Client: What is the target, and how does the starting design sit on it?

Consultant: The target is a bacterial DUF5615 domain-containing protein, possibly just one domain of it, and the binder is an antibody Fv. All structures and outcomes here are computed predictions, untested by experiment.

Target: MLLDEDSQAKYLVNLLQAAGHDVVTVNLVGLMNRPDSVVLDYARQDQRVLLTRNCDDFHELHQTNPIHSGILAVYQNSDVAKNMSYQLIVKAIANLEAAEYKLNNQFVILNQWNY

Starting design: VH: DVQLQESGPSLVKPSQTLSLTCSVTGDSISDGAWSWIRKFPGNRLEYMGYVFGKGSAAYNPSLKSRISITRDTSKNQYYLDLNSVTTEDTATYYCANFDLDYWGQGTLVTVSA VL: DIVLTQSPATLSVTPGNSVSLSCRASQSIGKVLHWYQQKSHESPRLLIKYASTLESGIPSRFRGRGRGTRFRLSINSVETEDFGMYFCQQPLQSPSTFGGGTKLEIK

Here is the predicted structure of the unmutated complex.
């Protein structure tokens, strides 16, 4: 799993690792401040699911070239109370895995898996 | 409280473009995603597509060649354009937020010669 | 596309009786199914998210259940205000789809 610049909070990384995920961040691989296309290409090459809060830009990249290992997008509500906590992000990913949802070539709005 | 309101013509001739506006109050459309849905005579609902606050849109493949959803954040409005309409596009059109927990009142658009 | 099949198409009930509405998905969608009510001349109203979670302000006589491909909406002791159309919806896979609806009408 690759976490983009907006998703790489240390606490979230720790929660994902504790849940058994192999986590890499944009900061760890030296891609800070690089274009989103470069970040997605890295995820493609390394066969990683990309977690992002930058829904617009990665949605556009997905529509241009849908071949990748999966994009999990967390969208932001103006009502902060509706936003996903780090624990809810981990829970939504677990729900995806329990449902055996195939992530290859998919742009998934992770908020829809928060049950 | 978020409120959405549709506006636009109620009658459109075949082959023309159906253009609707959704005016949003109580929230900024710069955040989140914003939807268009329509209900045909006979009570069938169709999800048409959505636009993110920064402008990226996704469309129902059945409409992809004819539909455009755009927004103007300075007016806090987003728009539906449906090209080359036929009588089969006669429906009540709703704007709604992405989560579909806030809906406009709906506007009936009739496509007739 | 994920097809949602609702049954019955029309359900006639005397107020005070209980009813159950069905929604079937063409493939597994986990619990990602929402229920809406639409009364005449009104916009759709979200009743239930994620198969079973009641929205704020929805009467407790409404109950949802199901997972995978089979879902049900139950209304205990139907009231006159409950008559109208009921739709299920999956927002999980693009394009989002709705069921064909069940009309709940007075017997």

Numbering runs sequentially along each chain. F52, K54, S56 and A57 of VH CDR-H2 lie along a target helix carrying C55, D56, H59 and Q63. CDR-H1 reaches the target loop at Q76 and S78. In CDR-H3, F98 rests on target Y75, I109 and Q112, D99 hydrogen-bonds to Y75, and D101 forms a salt bridge with K82. VL covers the target's C-terminal stretch, N111 to Y115, and also reaches Y101.

Client: How does VH F52I fare?

Consultant: It scores below the starting design. VH F52 lays its ring against target C55, D56 and H59, and with isoleucine the prediction settles on no reliable binding mode. A shorter, branched side chain probably cannot cover that stretch of helix as a flat ring does.

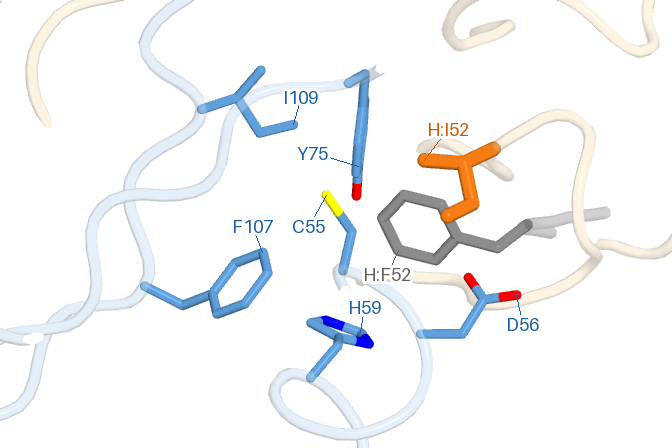
VH F52I beside target C55, D56 and H59, with the old side chain gray, the new one orange and target residues blue. Here and below, any dashes link polar atoms that lie close in one sampled model; the description keeps to bonds found in a majority of the models.

Client: What about VL S94F, in CDR-L3?

Consultant: The modelled interface improves, and this becomes the running best. Neither serine nor phenylalanine touches the target consistently. The gains appear on the other chain, where VH Y50 now hydrogen-bonds to and rests against target H59, and VH S56 hydrogen-bonds to E60. The effect may be indirect, but the contacts do not reveal how it arises.

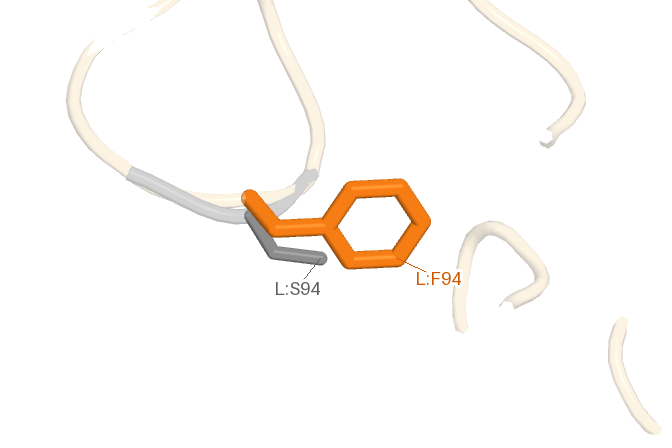
VL S94F, with no target residue near enough to draw.

Client: And VH A57S, in CDR-H2?

Consultant: It scores about level with the running best, so alanine stays. Both residues hydrogen-bond to target Q63 through their backbone. That bond needs no particular side chain, and the added hydroxyl finds no partner on the target.

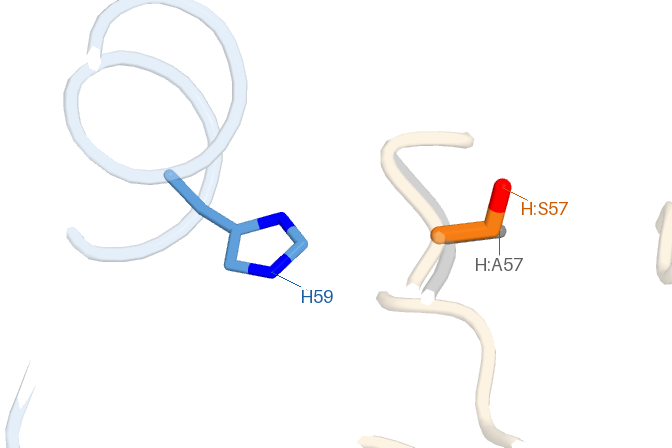
VH A57S near target H59.

Client: What does its neighbour do with VH S56N?

Consultant: The modelled interface deteriorates sharply. VH S56 nestles against the target helix, bonding to D56 through its backbone and also hydrogen-bonding to H59 and E60. With asparagine, the Fv has no dependable placement. An amide can make hydrogen bonds too, but it is larger than a hydroxyl and probably cannot make them from the same close position.

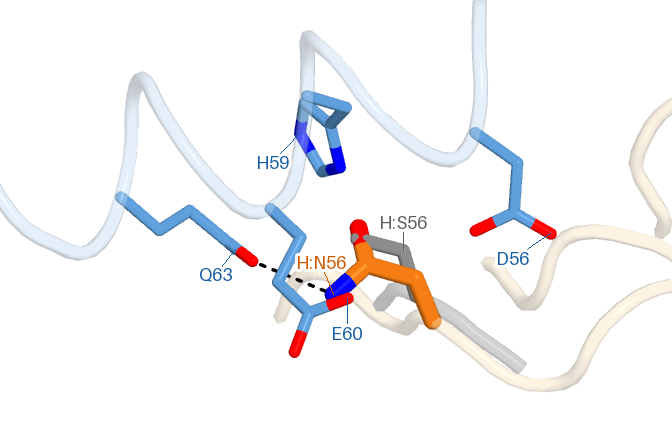
VH S56N with target D56, H59, E60 and Q63.

Client: How does VH F52L compare?

Consultant: It is far inferior to the running best by the score. The ring's packing on target C55, D56 and H59 gives way to an uncertain complex. Leucine and isoleucine are both hydrophobic, so the two results suggest that this patch needs the breadth of an aromatic ring as well.

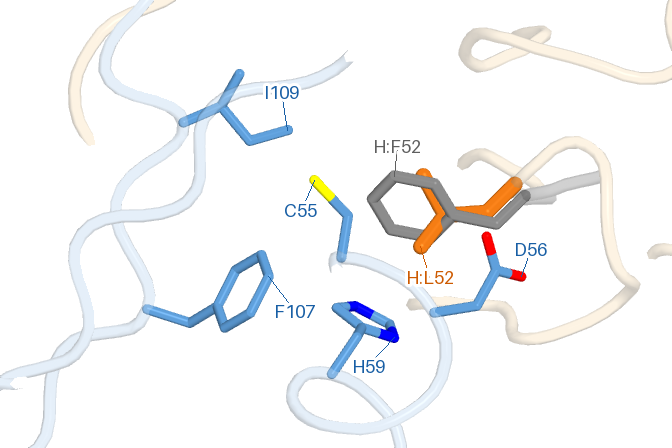
VH F52L with target C55, D56, H59, F107 and I109.

Client: What happens with VH G55Y, in the same loop?

Consultant: It scores far below the running best. VH G55 only grazes target D56, and the tyrosine variant cannot be placed with any certainty. Glycine allows backbone angles that other residues resist, so tyrosine may distort the loop or simply crowd the helix.

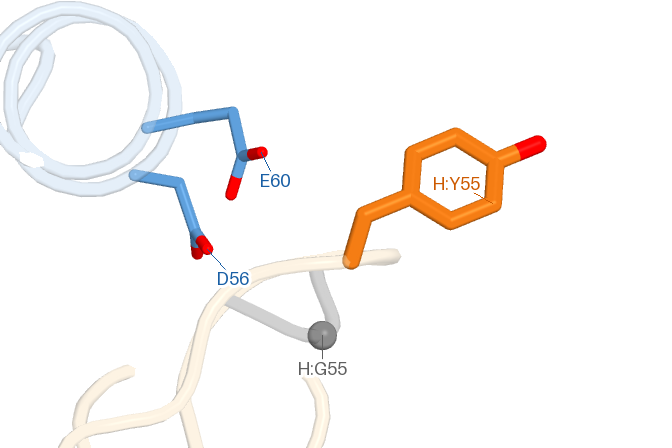
VH G55Y laid onto the earlier design's pose, near target D56 and E60.

Client: And VL P91V, in CDR-L3?

Consultant: That swap is inferior by the score. VL P91 sits against target Q112, whereas valine leaves the binding mode unresolved. The residues are similar in size, so proline's value may lie in how its ring restrains the loop.

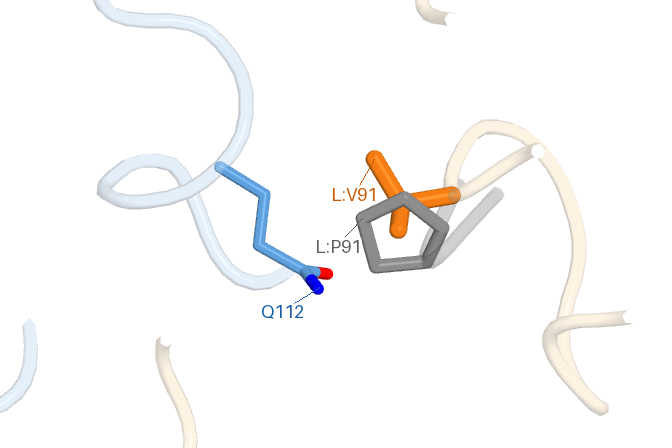
VL P91V beside target Q112.

Client: What comes of VH S56H?

Consultant: The modelled interface deteriorates greatly. Serine's hydrogen bonds to target D56, H59 and E60 are lost to an arrangement too uncertain to describe. As with asparagine, the likely trouble is that a larger polar group does not fit where serine does.

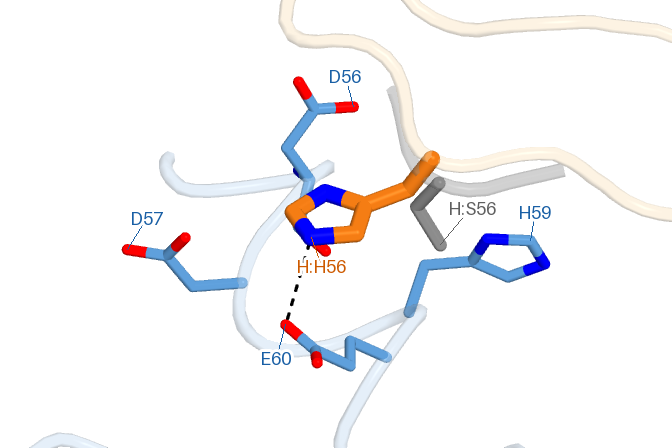
VH S56H with target D56, D57, H59 and E60.

Client: How about histidine at another CDR-H2 position, VH Y50H?

Consultant: It scores well below the running best. VH Y50 both leans on target H59 and hydrogen-bonds to it, while the histidine variant yields no trustworthy complex. Histidine is aromatic and polar too, but it may be too short to do both jobs.

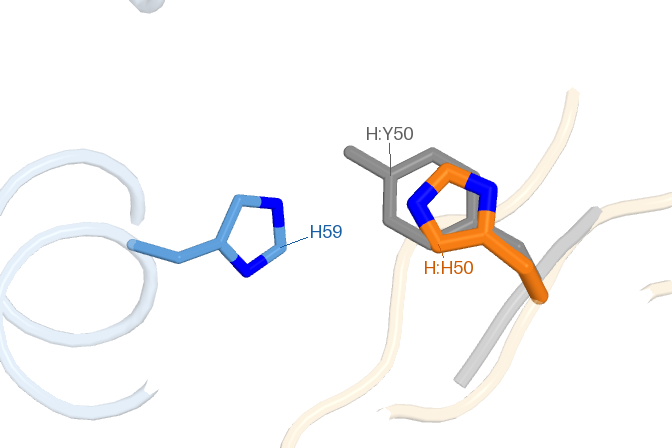
VH Y50H laid onto the earlier design's pose, near target H59.

Client: In CDR-H3, what does VH F98D do?

Consultant: By the score it is greatly inferior. VH F98 covers target Y75, I109 and Q112, and with aspartate the prediction finds no clear way to bind. The swap removes a broad nonpolar surface and puts a charge by a largely hydrophobic patch, where shedding water would probably be costly.

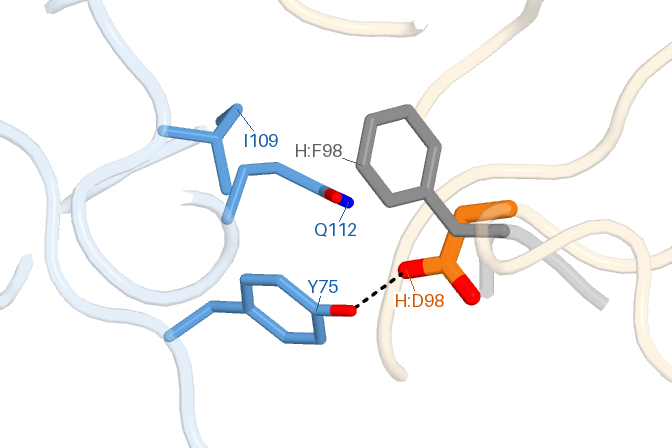
VH F98D with target Y75, I109 and Q112.

Client: And the reverse swap next door, VH D99F?

Consultant: This one scores above the running best and replaces it, with VL S94F retained. The aspartate hydrogen-bonds to target Y75 and N77, whereas phenylalanine spreads over Y75, I109, N111 and Q112. VH A33 also gains a backbone hydrogen bond to Y75. In exchange, VH S56 loses its backbone bond to target D56, and VH D101 its salt bridge with K82. Together with the F98D trial, this suggests that covering the patch with rings is worth more than those polar contacts.

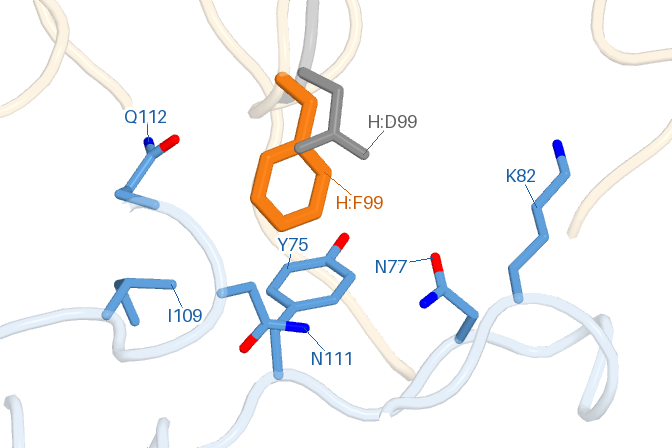
VH D99F with target Y75, N77, K82, I109, N111 and Q112.

Client: What is the effect of VL L92S, in CDR-L3?

Consultant: The modelled interface improves greatly, and the swap joins the running best. Leucine lies against target Y101 and W113. Serine keeps the W113 contact and hydrogen-bonds to Y101 through its backbone, although VH F99 slips off target I109. Since the new bond comes from the main chain, the benefit plausibly lies in a smaller side chain letting the loop settle into bonding position.

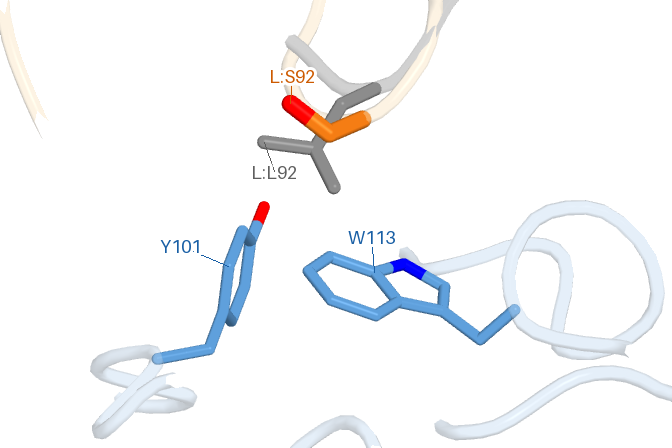
VL L92S with target Y101 and W113.

Client: How does VH Y50W do?

Consultant: It scores below the running best. Tryptophan still rests on target H59 but lacks tyrosine's hydrogen bond to it. VH S56 also loses its packing on H59 and its bonds to E60. The bulkier ring seems to preserve contact while upsetting the polar network nearby.

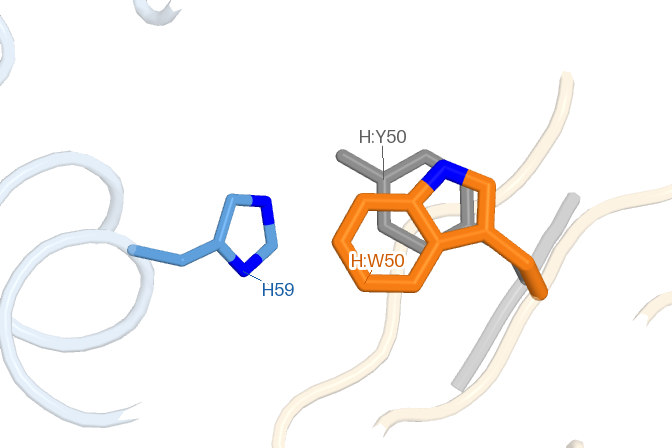
VH Y50W beside target H59.

Client: And removing that side chain, with VH Y50G?

Consultant: The result is far inferior by the score. Glycine keeps neither of tyrosine's interactions with target H59. VH F52 also comes off target C55, VH S56 comes off H59, and VH A33 loses its bond to Y75. New contacts, from VH S56 to target D56 and from VL S28 to the backbone of A99, do not compensate. With histidine and tryptophan also scoring lower, tyrosine's combination of length, ring and hydroxyl appears to matter.

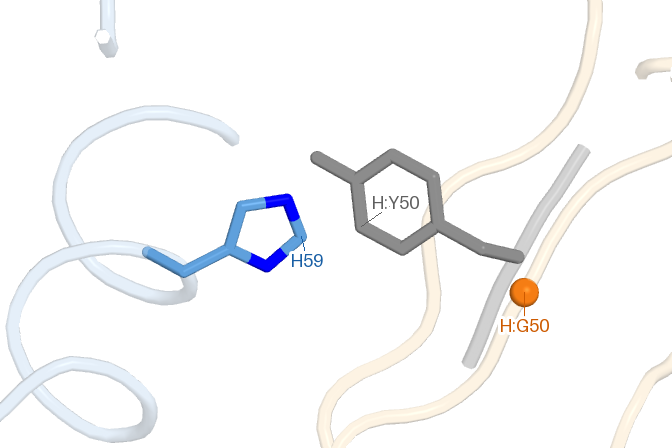
VH Y50G near target H59.

Client: What does VH S56H do now that the running best includes VH D99F + VL L92S?

Consultant: Again it scores far below the running best. Here serine lies against target H59 and E60 and hydrogen-bonds to both, including the backbone of E60. Histidine has a defined placement this time, touching D56 and E60 and bonding to E60 and the backbone of D56. However, it no longer engages H59, and VH Y50 stops packing there too. The larger residue apparently finds partners at the expense of the fit around H59.

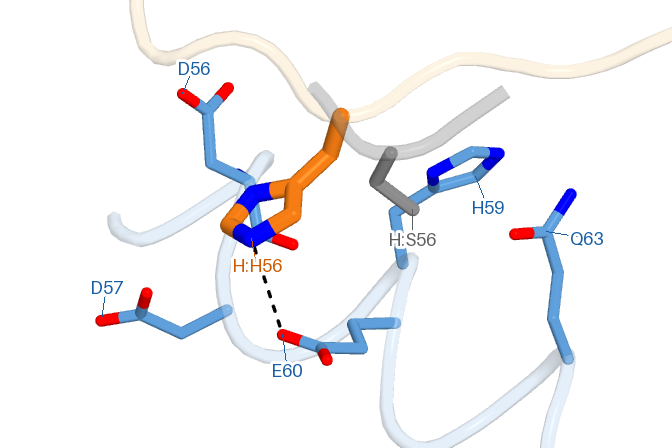
VH S56H with target D56, D57, H59, E60 and Q63.

Client: And VH S56R?

Consultant: The modelled interface deteriorates steeply. Arginine lies along target D56, D57 and E60 and forms salt bridges with the last two, but it gives up serine's hold on H59. VH F52 also leaves H59, and VH K54 loses its grip on D56. Elsewhere, VH D31 meets target S78, VH A58 meets H59 and VL Q93 bonds to Y101, without making up the loss. The charge suits this acidic helix, yet the bulk probably displaces the loop.

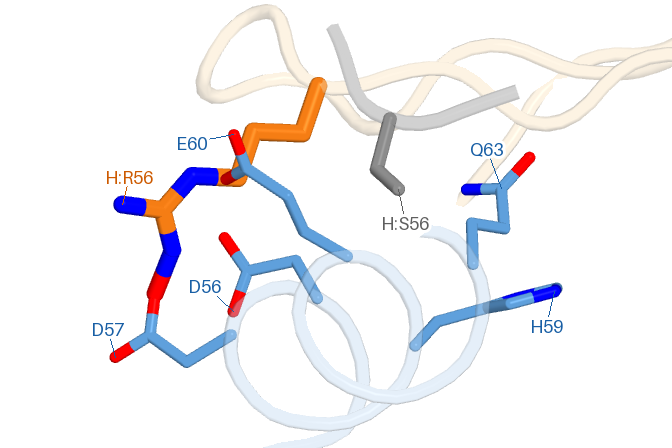
VH S56R with target D56, D57, H59, E60 and Q63.

Client: Which design is best overall?

Consultant: The one carrying VH D99F + VL L92S + VL S94F. It is far superior to the start by the score, and its interface is predicted with confidence.

Final design: VH: DVQLQESGPSLVKPSQTLSLTCSVTGDSISDGAWSWIRKFPGNRLEYMGYVFGKGSAAYNPSLKSRISITRDTSKNQYYLDLNSVTTEDTATYYCANFFLDYWGQGTLVTVSA VL: DIVLTQSPATLSVTPGNSVSLSCRASQSIGKVLHWYQQKSHESPRLLIKYASTLESGIPSRFRGRGRGTRFRLSINSVETEDFGMYFCQQPSQFPSTFGGGTKLEIK

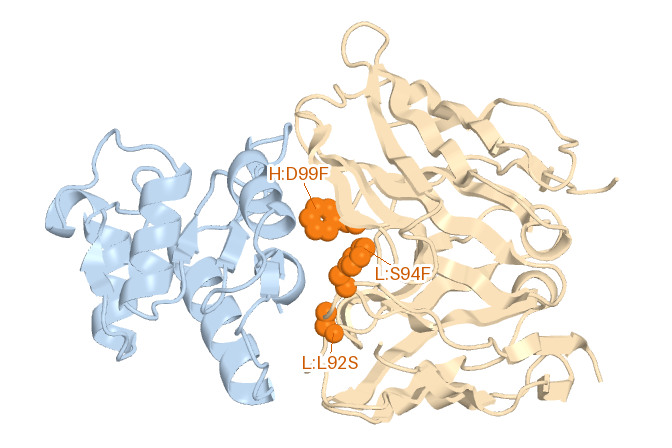
The whole final complex, with the target pale blue, the binder pale orange and side chains that differ from the start as orange spheres.

Client: So what does this target want from a binder?

Consultant: Along the helix around target H59, the predictions favor tyrosine at VH 50, phenylalanine at VH 52, glycine at VH 55 and a small serine at VH 56. VH K54 and A57 add backbone bonds to target D56 and Q63, and serine serves about equally at VH 57. On the patch around target Y75, I109 and Q112, they favor phenylalanine at both VH 98 and 99.

In VL, they favor proline at 91 against target Q112, and serine at 92, whose backbone bonds to Y101. Phenylalanine is preferred at VL 94, though it makes no steady target contact. VL K31, V32 and Y50 cover the target's C-terminal stretch, and VH D27 and A33 bond to S78 and Y75, but these positions are not varied, so their preferences remain open.

The predictions argue against aspartate at VH 98 or 99, aliphatic substitutes at VH 52, replacing VH Y50 or VL P91, and extra bulk at VH 55 or 56, even where it brings new salt bridges.